The target is a SpoVT-AbrB domain-containing protein.

Target sequence: METRKANMIFGKAGGNASRNAYTCKVSVPKTWVDRMGLTHEQREIKLAFDGDRITIDRPEHSPVKHTPLASNQKIRRFALLWMQMYKNHASTPDFYFEDVSFVGEGLADLGFEMDCGESFKAAFPNCNLGDCEAWKRIVNQIDSVPLLGDAIFSQWRYWNHWSNAPMEEADFEWFVLAFSRLAELAA

Starting nanobody, numbered sequentially along the chain: QVQLVESGGGLVQAGGSLRLSCAASGFDISLDLMGWYRQAPGKQRELVAVITSGGYTRYADFVKGRFTISRGNAKNTVYLQMNSLSVEDTAVYYCATVQLNIERVTVTKYWGQGTQVTVSS

Computed backbone of the complex, before any changes:
Amino acid sequence: METRKANMIFGKAGGNASRNAYTCKVSVPKTWVDRMGLTHEQREIKLAFDGDRITIDRPEHSPVKHTPLASNQKIRRFALLWMQMYKNHASTPDFYFEDVSFVGEGLADLGFEMDCGESFKAAFPNCNLGDCEAWKRIVNQIDSVPLLGDAIFSQWRYWNHWSNAPMEEADFEWFVLAFSRLAELAA
Amino acid sequence: QVQLVESGGGLVQAGGSLRLSCAASGFDISLDLMGWYRQAPGKQRELVAVITSGGYTRYADFVKGRFTISRGNAKNTVYLQMNSLSVEDTAVYYCATVQLNIERVTVTKYWGQGTQVTVSS
């Protein structure tokens, strides 16, 4: 952890800014900015304030290396397949071990990433990835193919790697809803 | 029409090797999940190996590193390299895939007709 003393710089906003507008600036060491991967061309940052602390992060949508997404046709086809598999889970006695365990690899093959935890928190800050009730309320609010696919991948990881309990009917229904929405967005 | 044709089975001595092939037609194997199953006399059919479109593989516990599933996309063919064979590996080996009918939004499993592998002591 590196630390540096700095002073806040106060100045009046110029031009056509609203009256009584002020600016607050701080000088950040260039070596820190460089190590964050920020450049003149990719200079957007995320500011977060919790009442006591201001945090400066790269945006979740910064140029993080991301496998390019497959075509919408491939994504829609995958989404409809797995919607049906989750919908029909009860007709396959060992569904979890035979078919569902490969959903994550399929999502990775399409170019989705399990790192949506940070991107999802930025888009839906009041939603917890482990809270199925919160996720059910918001799946239809997601209008982005990359965001929804990453969200499905993260939920798949939760159930396949982190949950100590088996999926219940409501959890299967969530995947049905999510894949149905993904197919709609990729149409 | 989706069709899977297995080949490469036969008689082999214990400790030997065989390479099974599954030629696919009617779809592009690079886009789908492909698998090998086997059925020994008097037993239920069981999963042997699976390969995804991205090349991720998974094997049944009894494989113990002896088998390798692979894909030849130029020939639209899936392979199963089987090494260190034992009598317990004697079975009919089937290639399988799962296909979506996009118009009906239905899922169908397709099976080949199988190829016999017999391991003699």

None of these binders has been made or assayed, and all structures and effects on binding are computed predictions.

## Variant 1

Swapping the binder's Tyr56 to His in CDR2 and Ile102 to Tyr in CDR3 lowers predicted affinity. The comparison is always with the parent sequence, the best design so far, which here is the starting nanobody. Neither molecule can be placed reliably on the target, so contacts cannot explain the difference.

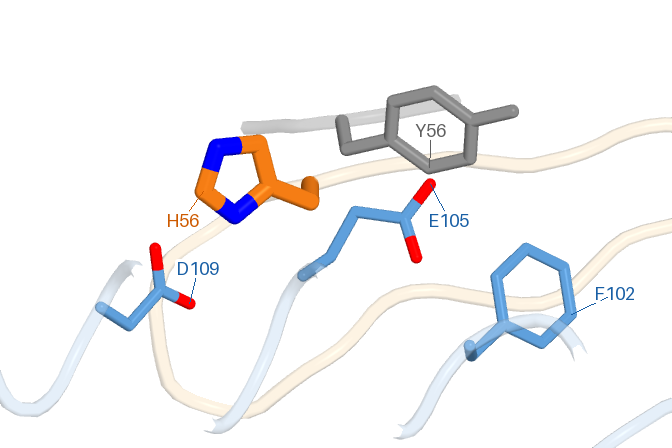
Tyr56 to His near target Phe102, Glu105 and Asp109, with the old side chain gray, the new one orange and target residues blue. Only one of the repeated predictions is pictured each time, with dashes for its possible hydrogen bonds; some don't hold up in repeat predictions, and the text doesn't count them.

## Variant 2

With Ser53 to His, Tyr56 to Lys and Arg58 to Leu, the nanobody is predicted to bind worse. The swaps relocate a positive charge within CDR2, but the binding geometry remains uncertain, and the parent sequence stands.

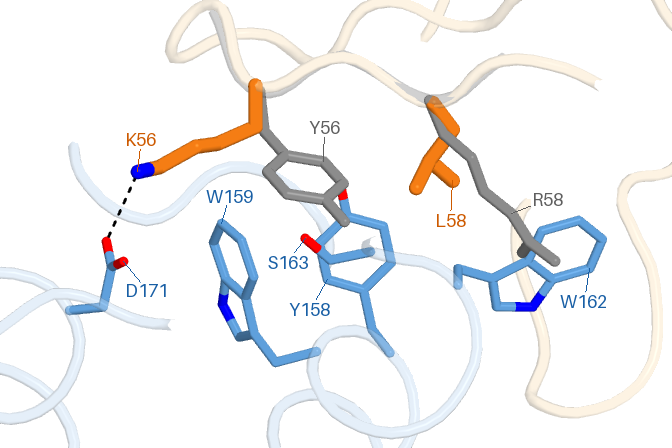
Tyr56 to Lys and Arg58 to Leu near target Tyr158, Trp159 and Trp162, with the old binder superimposed on the new pose.

## Variant 3

Arg58 to Ile in CDR2, paired with Leu100 to Val in CDR3, is disfavored by the calculation. One swap removes a charge and the other shortens a hydrophobic side chain. There is no dependable model of the complex in which to weigh them.

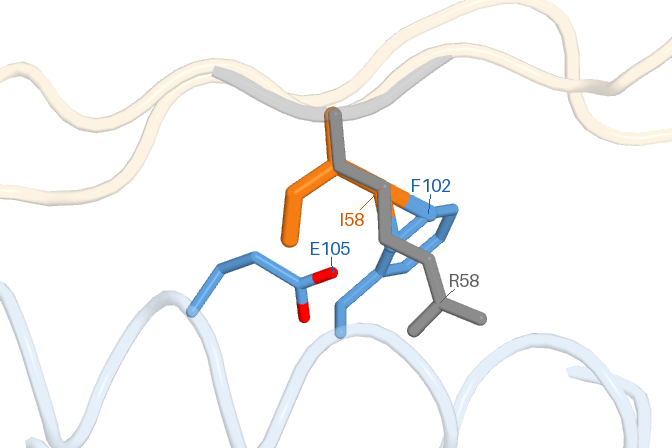
Arg58 to Ile near target Phe102 and Glu105, with the old binder superimposed on the new pose.

## Variant 4

The swaps Val50 to Met, Tyr56 to Lys and Val105 to Asn give lower predicted affinity. CDR2 gains a longer hydrophobic side chain and a charge, while CDR3 gains an amide. The binder's placement is again too doubtful to suggest a cause.

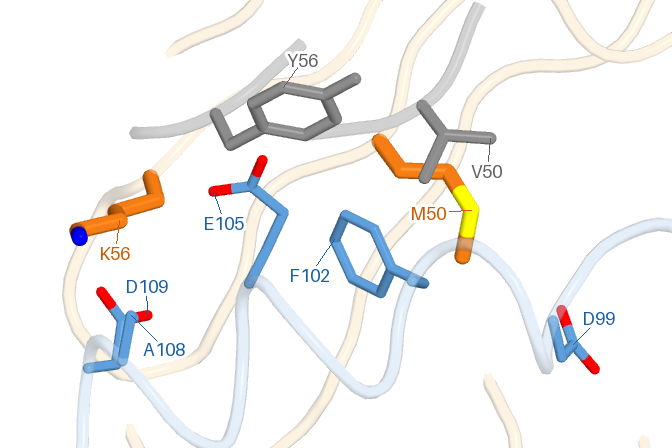
Tyr56 to Lys and Val50 to Met near target Phe102, Glu105 and Asp109.

## Variant 5

Gly54 to Arg, Tyr56 to Lys and Arg58 to Ile, all in CDR2, yield a variant predicted to bind worse. The loop loses a flexible glycine and becomes more positive, without settling on a clear position against the target.

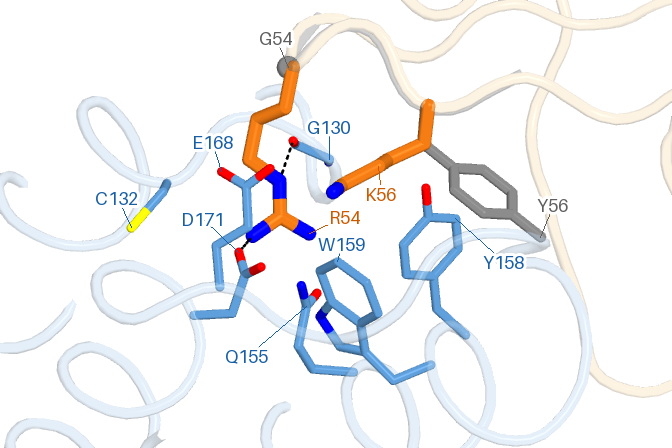
Gly54 to Arg and Tyr56 to Lys near target Trp159, Glu168 and Asp171, with the old binder superimposed on the new pose.

## Variant 6

This variant combines Ser53 to Asn with Leu100 to Phe, and the calculation disfavors it. The CDR2 position stays polar and the CDR3 position hydrophobic, though both grow. Whether the added bulk matters cannot be read from so uncertain a structure.

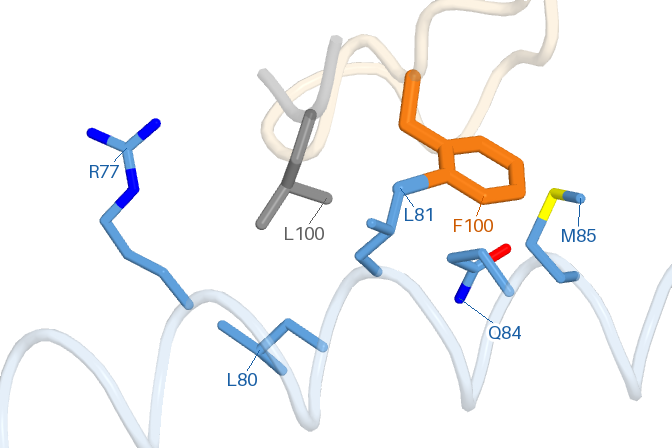
Leu100 to Phe near target Arg77, Leu80 and Leu81.

## Variant 7

When Ser53 to Tyr in CDR2 accompanies Val105 to His and Lys109 to Met in CDR3, predicted affinity is lower. No trustworthy contacts are available to account for this, and the starting nanobody remains the parent sequence.

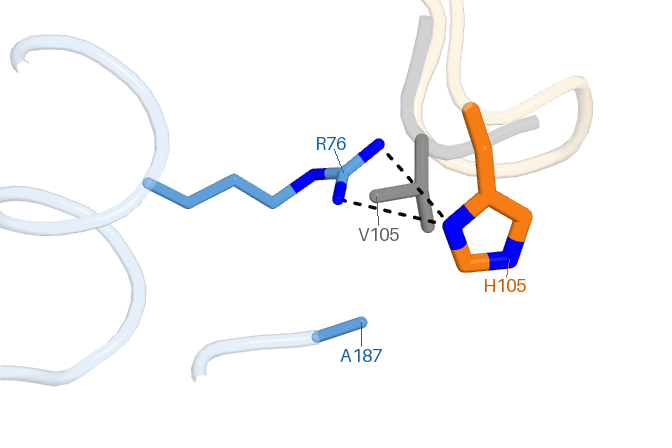
Val105 to His near target Arg76 and Ala187, with the old binder superimposed on the new pose.

## Variant 8

With Tyr56 to Ser in CDR2 and Thr97 to Met in CDR3, the nanobody is predicted to bind better. It now adopts a credible pose, in which Ser56 forms a hydrogen bond to target Asp109 and Met97 makes no persistent contact with the target.

A short hydroxyl side chain may fit beside this carboxylate more easily than tyrosine, histidine or lysine. Met97 could also act indirectly by shaping CDR3, so neither swap can take sole credit. Both enter the parent sequence.

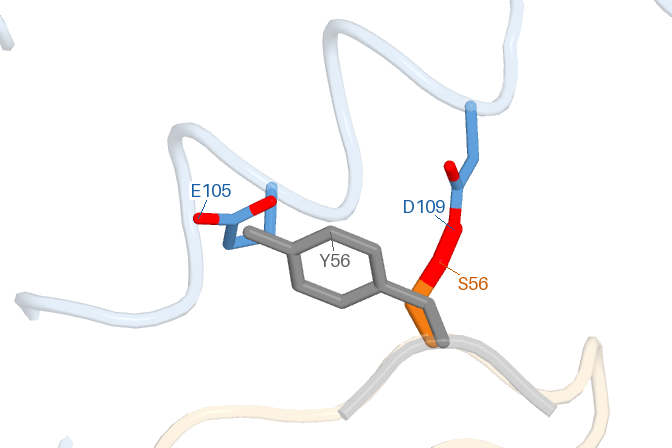
Tyr56 to Ser near target Glu105 and Asp109, with the old binder superimposed on the new pose.

## Variant 9

Asp32 to Glu in CDR1, with Thr106 to Gln and Val107 to Arg in CDR3, is strongly disfavored by the calculation. In the parent sequence, Asp32 forms a salt bridge with target Arg77, and Val107 rests against target Gln84, which Thr106 only grazes. The variant has no reliable placement. A long, charged arginine may suit the valine's site poorly, or glutamate's extra length may disturb the salt bridge.

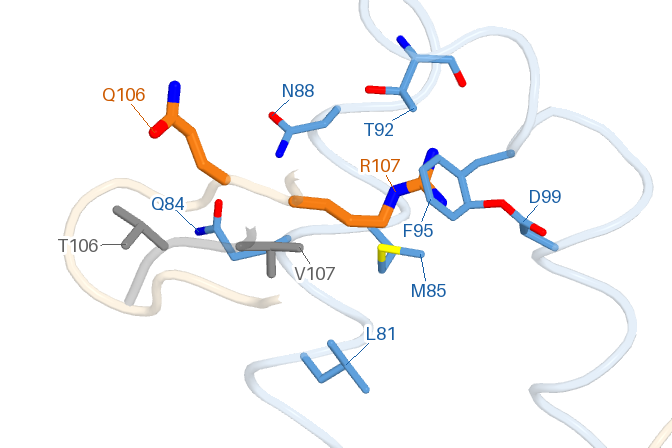
Val107 to Arg and Thr106 to Gln near target Leu81, Gln84 and Phe95, with the variant overlaid on the parent's pose.

## Variant 10

Swapping Thr57 to Gly and Arg58 to Lys in CDR2 lowers predicted affinity. Lys58 lies against target Ser101 and Phe102 as arginine does, but glycine gives up threonine's marginal contact with target Glu105. Farther away, binder Leu33 loses its packing against target Leu81. This suggests that changes in CDR2 can alter how CDR1 sits, and neither swap is kept.

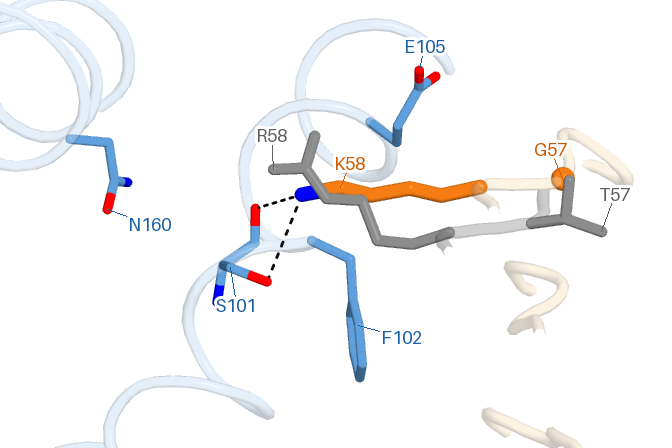
Arg58 to Lys and Thr57 to Gly near target Ser101, Phe102 and Glu105.

## Variant 11

A variant carrying Leu33 to Val, Thr57 to His and Val105 to Tyr, one swap in each CDR, is predicted to bind much worse. Beforehand, Leu33 packs against target Leu81 and Trp82, and Thr57 brushes target Glu105. Val105 meets target Gln84 through both packing and a backbone hydrogen bond. Afterward, the pose is uncertain. Valine may be too short for the hydrophobic patch at Leu33's site, although the two larger side chains could also contribute.

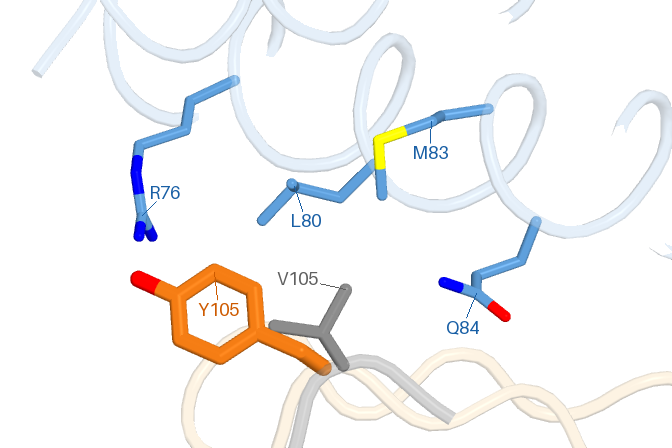
Val105 to Tyr near target Leu80, Met83 and Gln84, with the variant overlaid on the parent's pose.

## Variant 12

For Leu33 to Tyr together with Val105 to Tyr, predicted affinity is much lower. The parent's contacts with target Leu81, Trp82 and Gln84 give way to a poorly defined complex. Both a smaller and a larger residue at binder position 33 have now fared badly, consistent with a site fitted to leucine. Both variants also contain Tyr105, however, which could equally explain the losses.

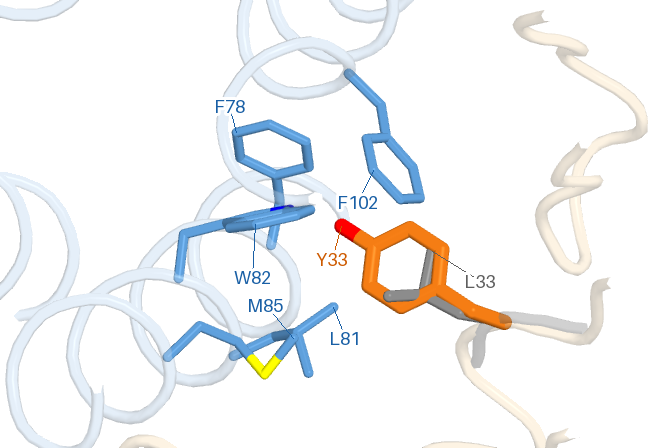
Leu33 to Tyr near target Leu81, Trp82 and Phe102, with the variant overlaid on the parent's pose.

## Variant 13

Val50 to Met and Thr52 to Asn in CDR2, with Ile102 to Glu in CDR3, produce a nanobody predicted to bind much better. Met50 preserves valine's contact with target Phe102. Whereas Thr52 has no lasting partner on the target, Asn52 lies against that same ring and hydrogen-bonds to target Asp109. Binder position 102 trades packing on target Leu80 for packing and a salt bridge with target Arg77. Binder Val107 also gains contact with target Leu81.

The gain plausibly comes from adding polar partners for two charged target residues while retaining hydrophobic contact. The swaps are not separated, and Met50 also occurs in the disfavored variant 4, so it is no guarantee of improvement. All three pass into the parent sequence.

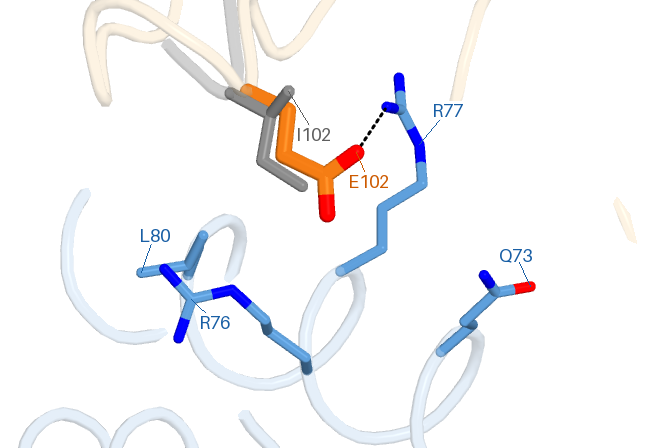
Ile102 to Glu near target Arg76, Arg77 and Leu80.

## Variant 14

The combination of Leu33 to Gly, Met50 to Asn and Thr57 to Leu is heavily disfavored by the calculation. Leu33 and Met50 both bear on target Phe102 in the parent, with Leu33 also covering target Leu81 and Trp82. Thr57 merely skims target Phe102 and Glu105. The variant cannot be positioned with confidence, probably because removing one hydrophobic side chain and making another polar leaves this nonpolar surface poorly covered.

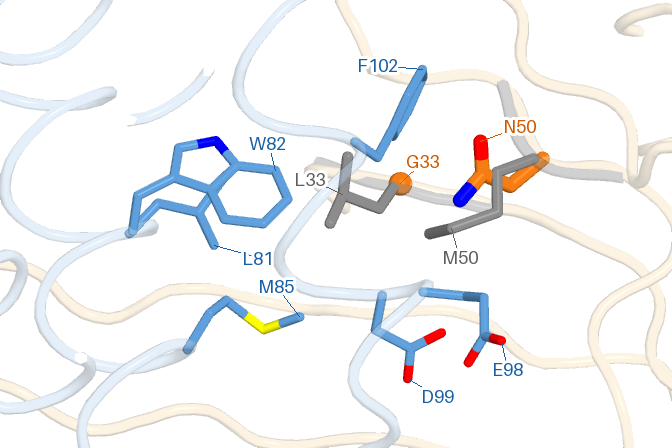
Leu33 to Gly and Met50 to Asn near target Leu81, Trp82 and Phe102, with the variant overlaid on the parent's pose.

## Variant 15

With Arg58 to Lys, Thr106 to Pro and Val107 to Ile, predicted affinity is far lower. In the current parent, Arg58 stretches along target Ser101, Phe102 and Glu105, hydrogen-bonding to the serine's side chain and backbone and forming a salt bridge with the glutamate. Val107 packs against target Leu81, Gln84 and Phe95, while Thr106 hardly reaches that glutamine.

No dependable pose remains. Lysine offers less extensive hydrogen bonding than arginine, proline restricts the backbone, and isoleucine adds bulk, so any of the three could be responsible.

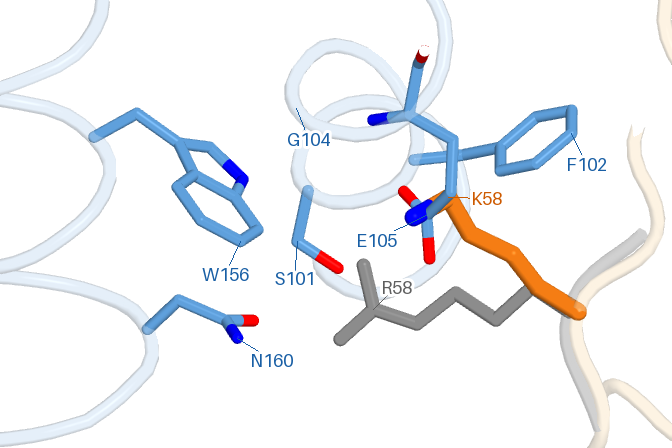
Arg58 to Lys near target Ser101, Phe102 and Glu105, with the variant overlaid on the parent's pose.

## Variant 16

Pairing Arg58 to Lys with Lys109 to Leu gives a variant predicted to bind worse. Lys58 keeps contact with target Phe102 and a hydrogen bond to target Ser101, but loses the bond to that serine's backbone. Its salt bridge shifts from target Glu105 to Asp99. Leu109 still packs against target Phe95 but cannot reproduce Lys109's salt bridge with target Asp99, and binder Val107 loses contact with target Leu81. The new charge pairing appears to compensate only in part.

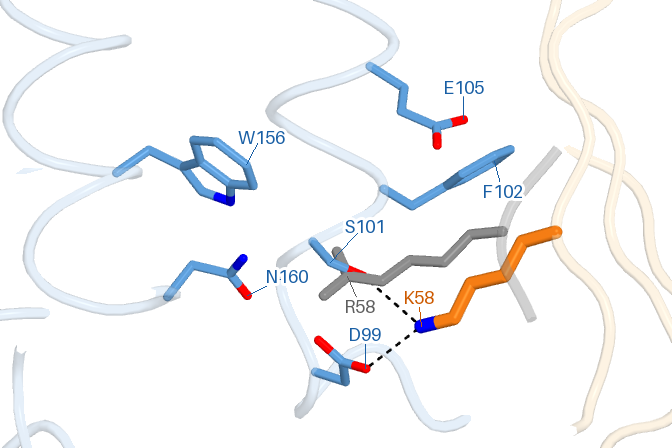
Arg58 to Lys near target Asp99, Ser101, Phe102 and Glu105.

## Variant 17

Here the swaps are Met50 to Ala, Ser56 to Arg and Val107 to Leu, which the calculation strongly disfavors. Ala50 still touches target Phe102, though with a much smaller side chain. Arg56 replaces serine's hydrogen bond to target Asp109 with packing and a salt bridge, while binder Asn52 loses its bond to the same aspartate. Leu107 retains target Gln84 but exchanges target Leu81 and Phe95 for Met85. A new salt bridge evidently need not improve a prediction when neighboring interactions are lost.

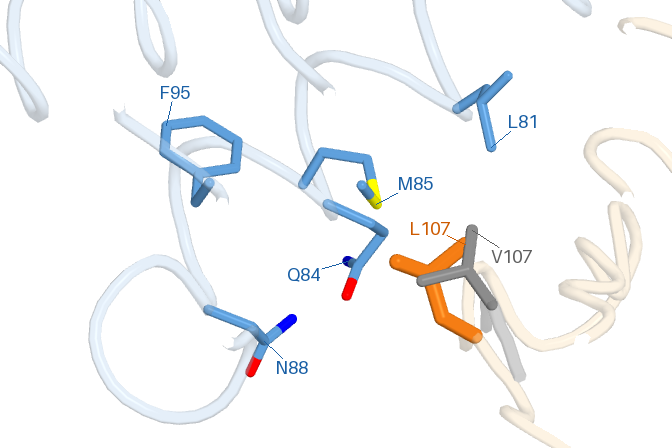
Val107 to Leu near target Leu81, Gln84, Met85 and Phe95.

## Variant 18

Met50 to Ala, Arg58 to Lys and Lys109 to Asn together make predicted affinity much lower. Ala50 and Lys58 both contact target Phe102, but arginine's hydrogen bonds and salt bridge are gone. Asn109 leaves target Phe95 and Asp99 and only brushes target Thr92. Binder framework residues Tyr37 and Trp111 gain packing against target Phe95, while binder Leu33 loses target Leu81. The framework contacts seem unable to offset these losses, and the parent sequence is retained.

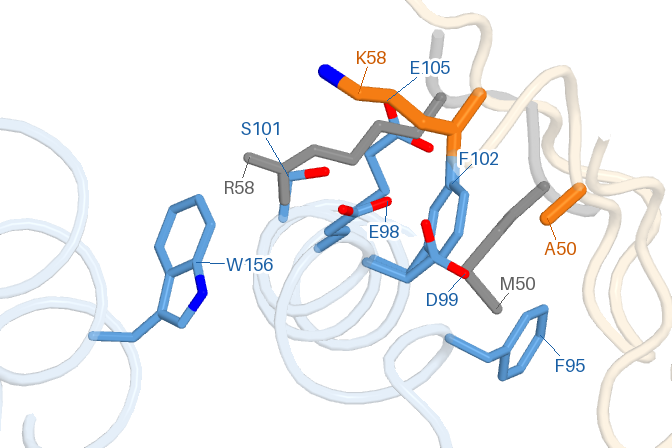
Arg58 to Lys and Met50 to Ala near target Ser101, Phe102 and Glu105.

## What the predictions favor

The best design overall is variant 13, which carries Val50 to Met, Thr52 to Asn, Tyr56 to Ser, Thr97 to Met and Ile102 to Glu. It is predicted to bind much better than the starting nanobody, and its interface is modelled with moderate confidence.

Final sequence: QVQLVESGGGLVQAGGSLRLSCAASGFDISLDLMGWYRQAPGKQRELVAMINSGGSTRYADFVKGRFTISRGNAKNTVYLQMNSLSVEDTAVYYCAMVQLNEERVTVTKYWGQGTQVTVSS

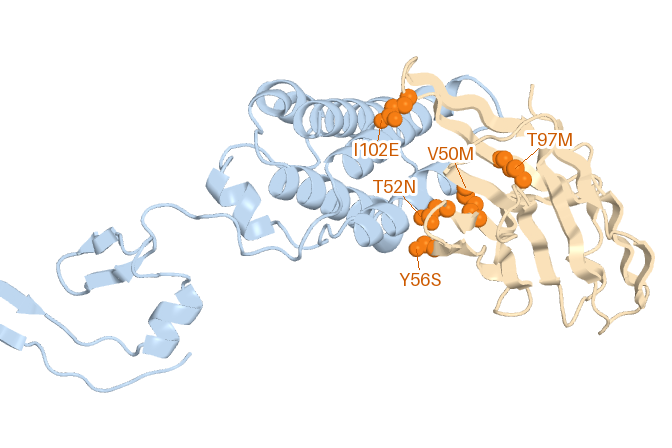
The final complex, with the target pale blue, the binder pale orange and side chains that differ from the start as orange spheres.

Because every variant contains several swaps, preferences at individual positions are inferences. On this largely helical site, the predictions favor well-fitted nonpolar side chains. Binder Leu33 and Met50 together cover target Leu81, Trp82 and Phe102. In CDR3, Leu100, Val105 and Val107 follow the target helix from Arg77 to Gln84, the first two adding backbone hydrogen bonds. Framework Tyr37, Arg45 and Trp111 pack against target Tyr96, and Leu47 against target Glu98.

Around this packing, the calculations favor complementary polar groups. Acidic residues at binder positions 32 and 102 pair with target Arg77, and the compact donors Asn52 and Ser56 share target Asp109. Binder Arg58 engages target Ser101 and Glu105, and binder Lys109 pairs with target Asp99.

The predictions argue against combinations that resize binder Leu33, shrink Met50, enlarge Val105 or Val107, put a long basic residue at position 56, or remove the charge of Lys109. They also favor keeping Arg58, since every variant that replaces it, even with lysine, is predicted to bind worse.